Designing an antibody Fv against Ycf3

The target is photosystem I assembly protein Ycf3, from Archaea.

Target sequence: MNNKEKVLLHKGMDKVKRMEFLDALEIFERVLTMNPQIPDAWNNKGVALFRLGRPEEALECYARAQEIEPENLDALRNRAFVLRSLGRMEEALETYDTVLQKGGDAIDLESTAFVLTALGRLEEAINCLLLARDKAPLDRFETEIEQLKGMIEQKRSEADSVPGESSADEENSEGKE

Starting Fv, numbered sequentially along each chain: VH: QVQLVQSGAEVKKPGSSVKVSCKASGGSFKNSSVSWVRQAPGQGLEWMGWIFPEIDLTNYAQKFQGRVIITADESSNTAYMELNSLKSEDTAVYYCAKSDYRNYYPPKGSGYEYKIIWGQGTMVTVSS VL: DIVLTQTPLSLPVSLGDQASISCRSSQSVVQSRGNNALHWYLQKPGQSPKLLIYKISNRASGVPDRFSGSGSGTDFTLKISRVEAEDLGVYFCSQTDSSFPLTFGAGTKLELK

Structure prediction before any mutation:
Amino acid sequence: MNNKEKVLLHKGMDKVKRMEFLDALEIFERVLTMNPQIPDAWNNKGVALFRLGRPEEALECYARAQEIEPENLDALRNRAFVLRSLGRMEEALETYDTVLQKGGDAIDLESTAFVLTALGRLEEAINCLLLARDKAPLDRFETEIEQLKGMIEQKRSEADSVPGESSADEENSEGKE
Amino acid sequence: QVQLVQSGAEVKKPGSSVKVSCKASGGSFKNSSVSWVRQAPGQGLEWMGWIFPEIDLTNYAQKFQGRVIITADESSNTAYMELNSLKSEDTAVYYCAKSDYRNYYPPKGSGYEYKIIWGQGTMVTVSS
Amino acid sequence: DIVLTQTPLSLPVSLGDQASISCRSSQSVVQSRGNNALHWYLQKPGQSPKLLIYKISNRASGVPDRFSGSGSGTDFTLKISRVEAEDLGVYFCSQTDSSFPLTFGAGTKLELK
């Protein structure tokens, strides 16, 4: 990346910081016209697109960033977050698994636990939180473990009381949560 | 190496209870869950439940809910399975198995060994 | 609940034969890595089960390379390239949604003809 491309990239990133996403998008498109092999430009274009309510185009940008720089976890993390926001939880989980295979951190494990919880895979979610706690003993992981333990115990108790009832309704927080 | 040593064989009458112990020797239940699995003569393996001792979380198979109690004592590195209201069809070998929760996402690279350890089994015979 | 169906239930072989054992799950449980947490155990007479293959295709420590596992989705296979006398016994597939198995197949007895 030459100095002209670096300056323009940082100008676009400054627009993102200021929440000026249309301006940022135009700048990143200019950068990528000059050099389509800049992973940070693709990644930040995706961020701008997501904030502009264009999540499918954002996913395409993250895919291009990941192709150029396969070891860059930020594009995968951004992809997983967009997929979560779209309710595409299985795809988000696959994306986080790729992050963890490449050397993810405690926050990635916590994010994985969130997705597993949404999928009703509560015991796997606890495993991820225990692993997160081992990597970084943050107080919130203990709270999250206790909350998830409570969900498992409640789900188990309700399933045993009325055989054959679907437990999926409890995860949807019926009665409006 | 960690070994799981279970209590000895028992002969029980119908309607009674049995409590099988499982002690971790040369290690602990830290970072581990403990499952109880039984095998009736000539039959397959049947999962009964598990415990995560560190967080005191249990889960029981529906078939055994209300009759099985799984506990652990971290200070003695011993897990227990109690089965109540015994019937002749409860005649089986009862196994404990210890698994490290890090098995779920094992670290890449050399040296990691997938950690699951079985006890030797405890024969429980229920007969009048 | 997930049901694991093993076929065959009995597999007679001669020493040196190739053996293949199938395990089918009633529904696809996709692990984050695109694979089920599906495991294979060998139980010899009078012994506790011993882990052979974890997470579909990974050999446990000390397991010979004549054992291989494969599969995806709902269909999984254990292969033994050349059966030896110490391989005789009952093979179980197992699935877990945590660090412990919650479901076992009925078992496949590998035995001499």

All structures and binding effects described here come from computation rather than experiment.

1. What happens when the starting design takes VH Tyr104Trp + VL Ser98His + VL Ser99Lys? Prediction: The modelled interaction gets weaker, so the starting Fv remains the working design. VH Tyr104, in CDR-H3, hydrogen-bonds to target Glu124 and lies against Glu124, Asn127 and Cys128, while both CDR-L3 serines graze target Asn127. The mutant cannot be placed reliably on the target, and no single change can be blamed.

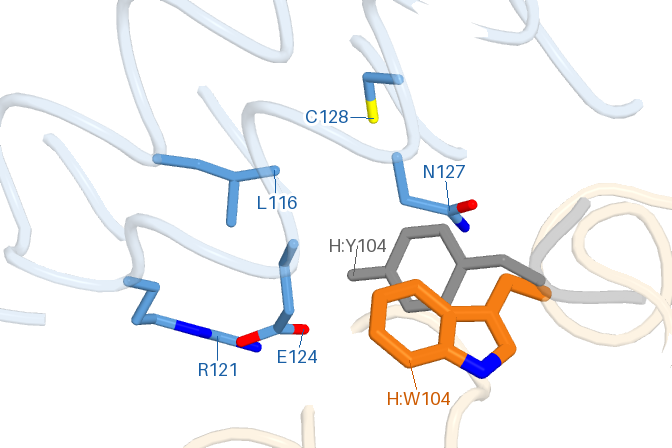
VH Tyr104Trp near target Glu124, Asn127 and Cys128, with the old side chain gray, the new one orange and target residues blue. Each close-up shows one of several predicted models, with close polar atoms joined by dashes; the description keeps to bonds found in a majority of the models.

2. How does VH Asp56Ala + VH Tyr105Glu + VL Arg33Trp fare? Prediction: The modelled interaction becomes much weaker, and the changes are dropped. VH Tyr105 rests on target Leu100, Cys128 and Leu131, VL Arg33 in CDR-L1 forms a salt bridge with target Asp97, and VH Asp56 skims target Lys149 and Glu153. The mutant's pose is uncertain, but putting a charge on a hydrophobic patch and removing a salt bridge could both be costly.

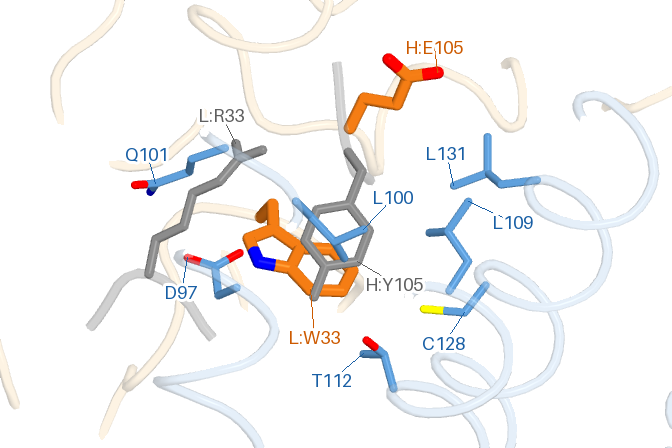
VL Arg33Trp and VH Tyr105Glu, overlaid on the earlier pose near target Asp97, Leu100, Cys128 and Leu131.

3. What follows from VH Arg102Ile + VL Ser32Arg + VL Asp97Thr? Prediction: A far weaker modelled interaction results, and the working design stands. Beforehand, VH Arg102 leans on target Leu131, VL Asp97 brushes target Glu124, and VL Ser32 makes no lasting contact. With no dependable pose for the mutant, the contacts leave the loss unexplained.

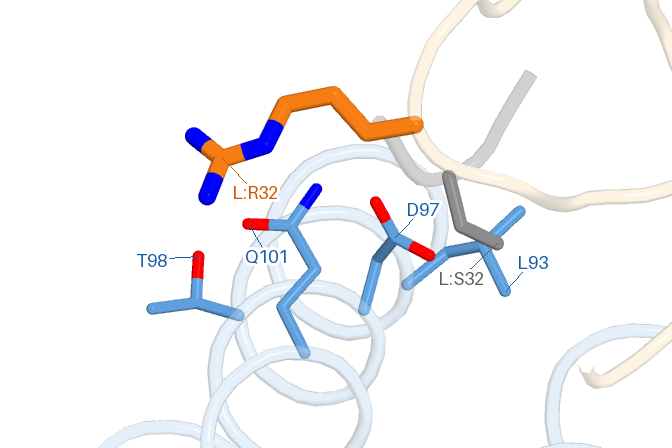
VL Ser32Arg, overlaid on the earlier pose near target Asp97, Thr98 and Gln101.

4. What does VH Phe52Gly + VH Asp56Leu + VH Leu57Phe do in CDR-H2? Prediction: It weakens the modelled interaction and is set aside. VH Leu57 sits against target Ile152, whereas VH Phe52 and Asp56 only just reach the target. Glycine may loosen the loop, or phenylalanine may crowd Ile152, but the mutant's placement is too uncertain to tell.

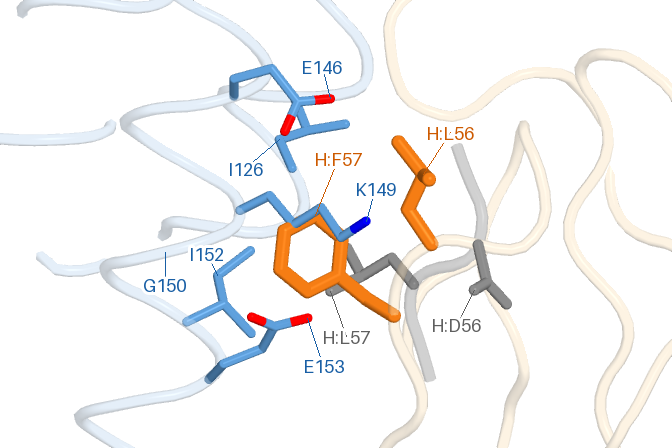
VH Leu57Phe and VH Asp56Leu, overlaid on the earlier pose near target Lys149, Ile152 and Glu153.

5. What is the effect of VL Ser98His alone? Prediction: The modelled interaction gets weaker, so serine stays. This CDR-L3 residue makes only glancing contact with target Asn127, yet the histidine mutant has no reliable pose. One inference is that there is little room here for a ring.

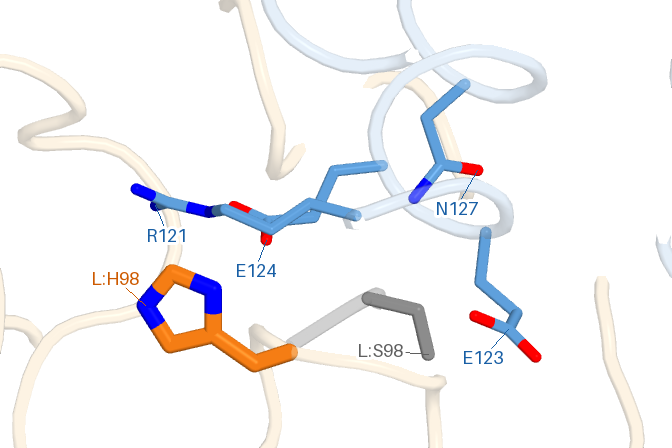
VL Ser98His, overlaid on the earlier pose near target Arg121, Glu123, Glu124 and Asn127.

6. And VH Tyr104Trp alone? Prediction: The modelled interaction is about unchanged, and the working design keeps tyrosine. Tryptophan still lies against target Glu124 and Asn127, but loses the hydrogen bond to Glu124 and the contact with Cys128. The pose shifts, bringing VH Lys108 against target Lys102, which may offset those losses.

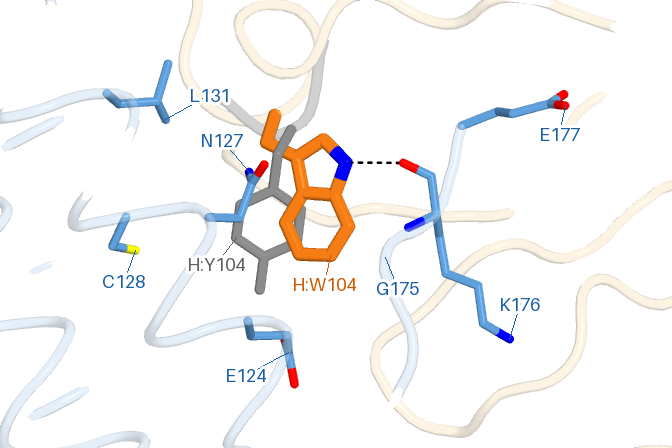
VH Tyr104Trp with target Glu124, Asn127, Cys128 and Leu131.

7. How does the design respond to VH Tyr101Leu in CDR-H3? Prediction: The modelled interaction gets much stronger, and this mutant becomes the working design. Tyrosine contacts target Leu130, Leu131 and Asp134, hydrogen-bonding to the last. Leucine keeps both hydrophobic contacts and adds packing and a backbone hydrogen bond with target Asn127. As the pose shifts, CDR-H1 takes over Asp134: VH Lys30 forms a salt bridge, and VH Asn31 packs and hydrogen-bonds there. VH Tyr104 loses its hydrogen bond to target Glu124. The smaller, nonpolar side chain seems to suit the target's leucine pair while letting other loops settle in.

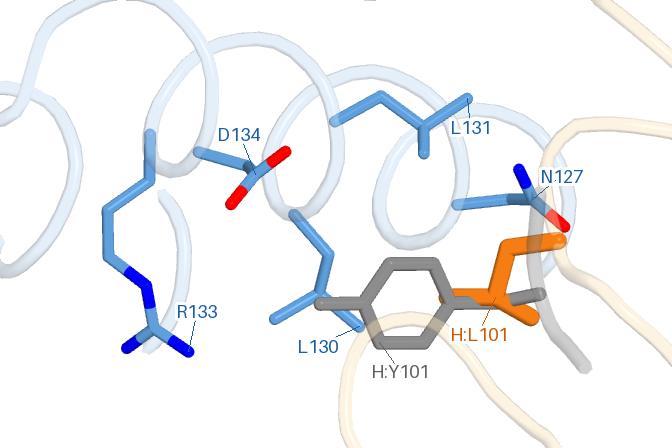
VH Tyr101Leu with target Asn127, Leu130, Leu131 and Asp134.

8. What comes of VH Arg102Gly + VH Tyr105Phe + VL Ser99Asn? Prediction: The modelled interaction weakens sharply, and none of the changes is kept. In the working design, VH Arg102 touches target Leu131, while VH Tyr105 hydrogen-bonds to target Glu124 and covers Asn127, Cys128 and Leu131. Neither replacement holds a steady contact, and VL Asn99 grazes target Glu123 as serine does. VH Phe52, VL Asn35 and VL Phe100 also lose packing. The missing arginine side chain and tyrosine hydroxyl are plausible causes, though their effects are not separated.

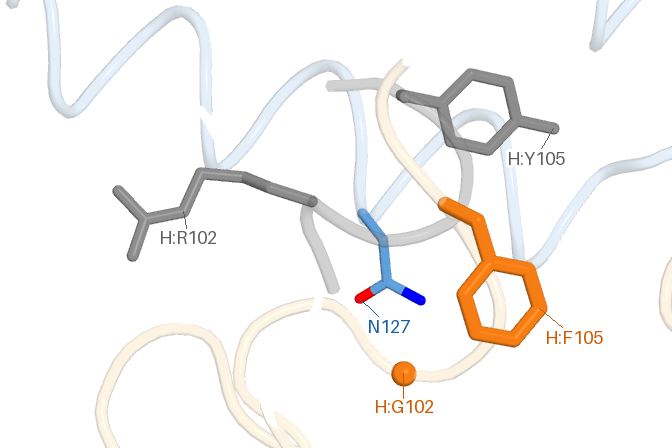
VH Tyr105Phe and VH Arg102Gly near target Asn127, with the earlier binder overlaid on the new pose.

9. Where does VL Val29Ile + VL Ser98His + VL Ser99Lys lead? Prediction: It gives a weaker modelled interaction and is discarded. VL Ser98 now nestles against target Arg121 and Glu124, whereas histidine only skims Glu124 and Glu170. VL Lys99 trades a faint contact with target Glu123 for one with Glu170, and VL position 29 has no steady contact either way. The shifted pose parts VH Phe52 from target Leu130 and VL Asn35 from target Glu124, suggesting that a bulkier CDR-L3 fits less closely.

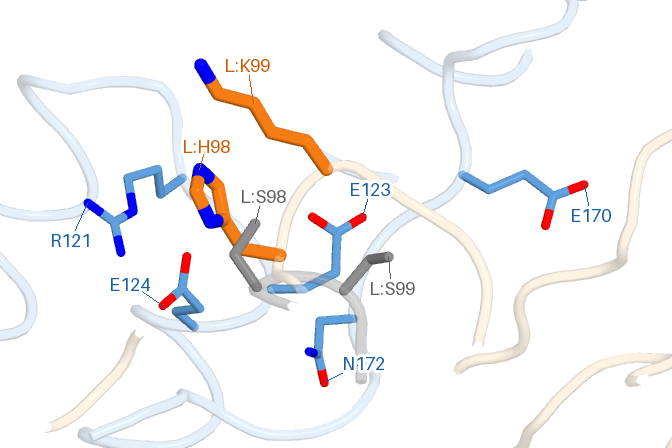
VL Ser98His and VL Ser99Lys with target Arg121, Glu123, Glu124 and Glu170.

10. What does VH Thr58Asp do in CDR-H2? Prediction: The modelled interaction gets much weaker, so threonine is retained. Aspartate preserves the backbone hydrogen bond to target Arg156 and adds a salt bridge to it. However, the pose moves, and packing is lost between VH Asn31 and target Asp134, VH Phe52 and target Leu130, and VH Asn59 and target Arg156. The new charge pair apparently cannot repay the disturbance elsewhere.

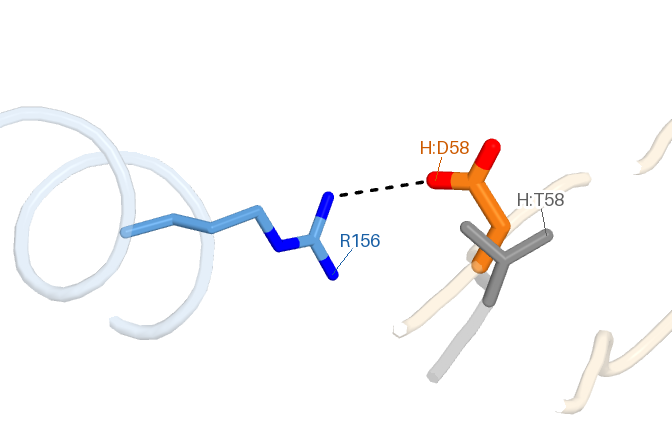
VH Thr58Asp beside target Arg156.

11. How does VH Ser33Thr + VH Leu101Tyr + VH Gly109Asn compare with the working design? Prediction: Its modelled interaction is far weaker, and it is not adopted. VH Tyr101 touches only target Leu130, giving up leucine's contacts with Asn127 and Leu131. VH Asn109 lacks glycine's backbone hydrogen bond with target Gln101, while VH position 33 makes no steady contact in either form. In the shifted pose, VH Lys30 and Asn31 release target Asp134. This fits a reversal of the gain from leucine, although the other changes may contribute.

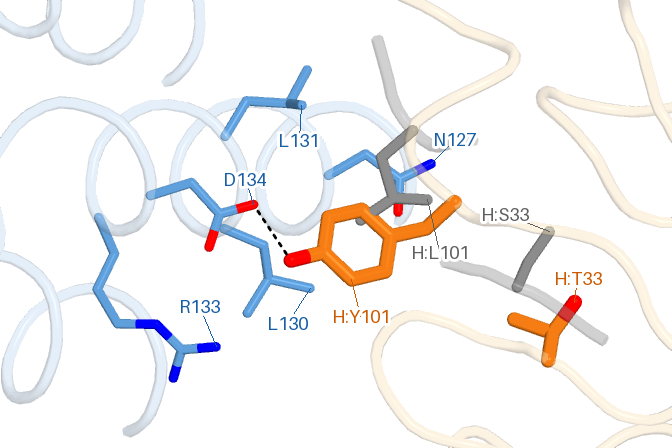
VH Leu101Tyr and VH Ser33Thr with target Asn127, Leu130, Leu131 and Asp134.

12. What happens with VL Ser98Ile? Prediction: The modelled interaction weakens, and serine is kept. Isoleucine lies against target Glu123 and Asn127 in place of Arg121 and Glu124. Nearby VL Phe100 loses its packing with target Glu123 and Glu124, and VH Phe52 leaves target Leu130. Taken with the histidine result, this suggests that the charged patch prefers a small, polar residue here.

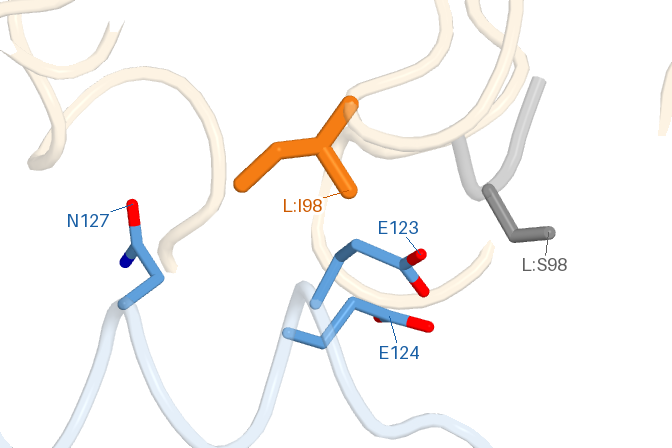
VL Ser98Ile near target Glu123, Glu124 and Asn127, with the earlier binder overlaid on the new pose.

13. What results from VH Glu54Asp + VH Asp56Trp + VH Leu101Lys? Prediction: The modelled interaction becomes much weaker, leaving the working design as it is. VH Glu54 normally forms a salt bridge with target Arg133, VH Asp56 brushes target Lys149, and VH Leu101 covers target Asn127, Leu130 and Leu131. Aspartate may be too short for the bridge, and lysine would bring charge to the leucine pair. Both ideas are tentative, since no trustworthy pose emerges.

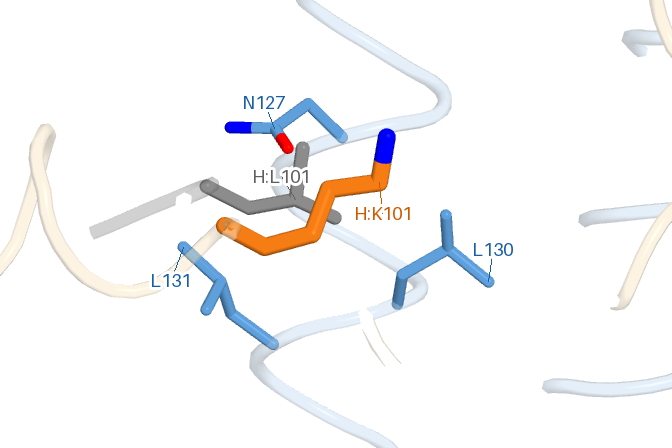
VH Leu101Lys with target Asn127, Leu130 and Leu131.

14. How does VH Tyr104Trp + VL Thr96Val + VL Pro101Thr fare? Prediction: The modelled interaction gets stronger, and all three changes enter the working design. VH Tyr104 by now only grazes target Asn127, whereas tryptophan rests against target Glu124. The pose shifts, and VL Asn35 loses its contact with Glu124. Neither changed VL position touches the target steadily before or after, though both might reshape CDR-L3. Tryptophan's broader ring may help, but it is neutral by itself in the starting design and cannot take sole credit.

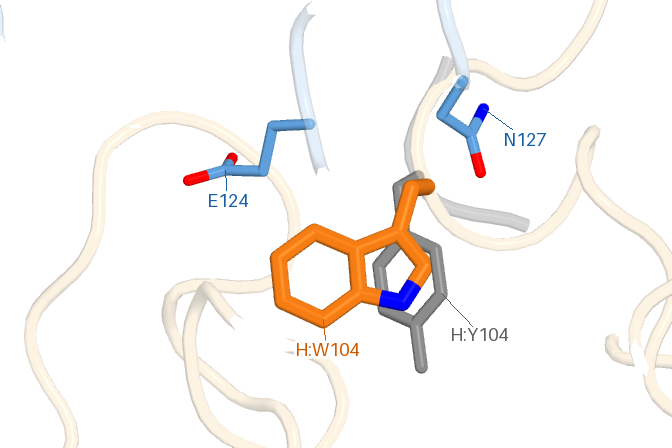
VH Tyr104Trp with target Glu124 and Asn127.

The best design overall carries VH Tyr101Leu + VH Tyr104Trp + VL Thr96Val + VL Pro101Thr. Its interface is predicted with confidence, and its modelled interaction is far stronger than that of the starting Fv.

Final sequence: VH: QVQLVQSGAEVKKPGSSVKVSCKASGGSFKNSSVSWVRQAPGQGLEWMGWIFPEIDLTNYAQKFQGRVIITADESSNTAYMELNSLKSEDTAVYYCAKSDLRNWYPPKGSGYEYKIIWGQGTMVTVSS VL: DIVLTQTPLSLPVSLGDQASISCRSSQSVVQSRGNNALHWYLQKPGQSPKLLIYKISNRASGVPDRFSGSGSGTDFTLKISRVEAEDLGVYFCSQVDSSFTLTFGAGTKLELK

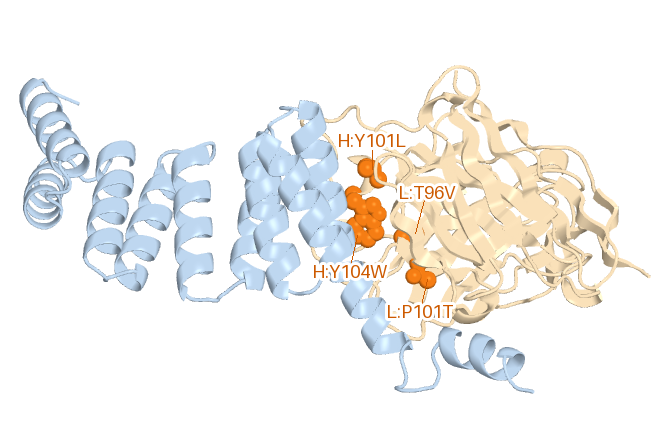
The whole final complex, with the target pale blue, the binder pale orange and side chains that differ from the start as orange spheres.

The predictions favor a binder that covers target Leu130 and Leu131 and pairs with the polar residues around them. The clearest preference is for a medium-sized nonpolar side chain, leucine, at VH 101. Beside it, the long VH Arg102 and aromatic VH Tyr105 lie on Leu131, with the tyrosine also hydrogen-bonding to target Glu124. VH 104 accepts either tyrosine or tryptophan.

In CDR-H2, hydrophobic VH Phe52, Ile55 and Leu57 together cover target Ile126, Leu130, Ile145 and Ile152. Polar partners surround these patches: VH Lys30 and Asn31 for target Asp134, VH Glu54 for target Arg133, VH Thr58 and Asn59 for target Arg156, and VL Arg33 for target Asp97. Near target Glu123 and Glu124, the models favor a small serine at VL 98 alongside the ring of VL Phe100.

The predictions argue against bulk at VL 98 and aspartate at VH 58. Less certainly, because the changes come in groups, they also disfavor charge at VH 101 or 105 and removal of VH Arg102. An added contact is not expected to help if it unseats the packing elsewhere.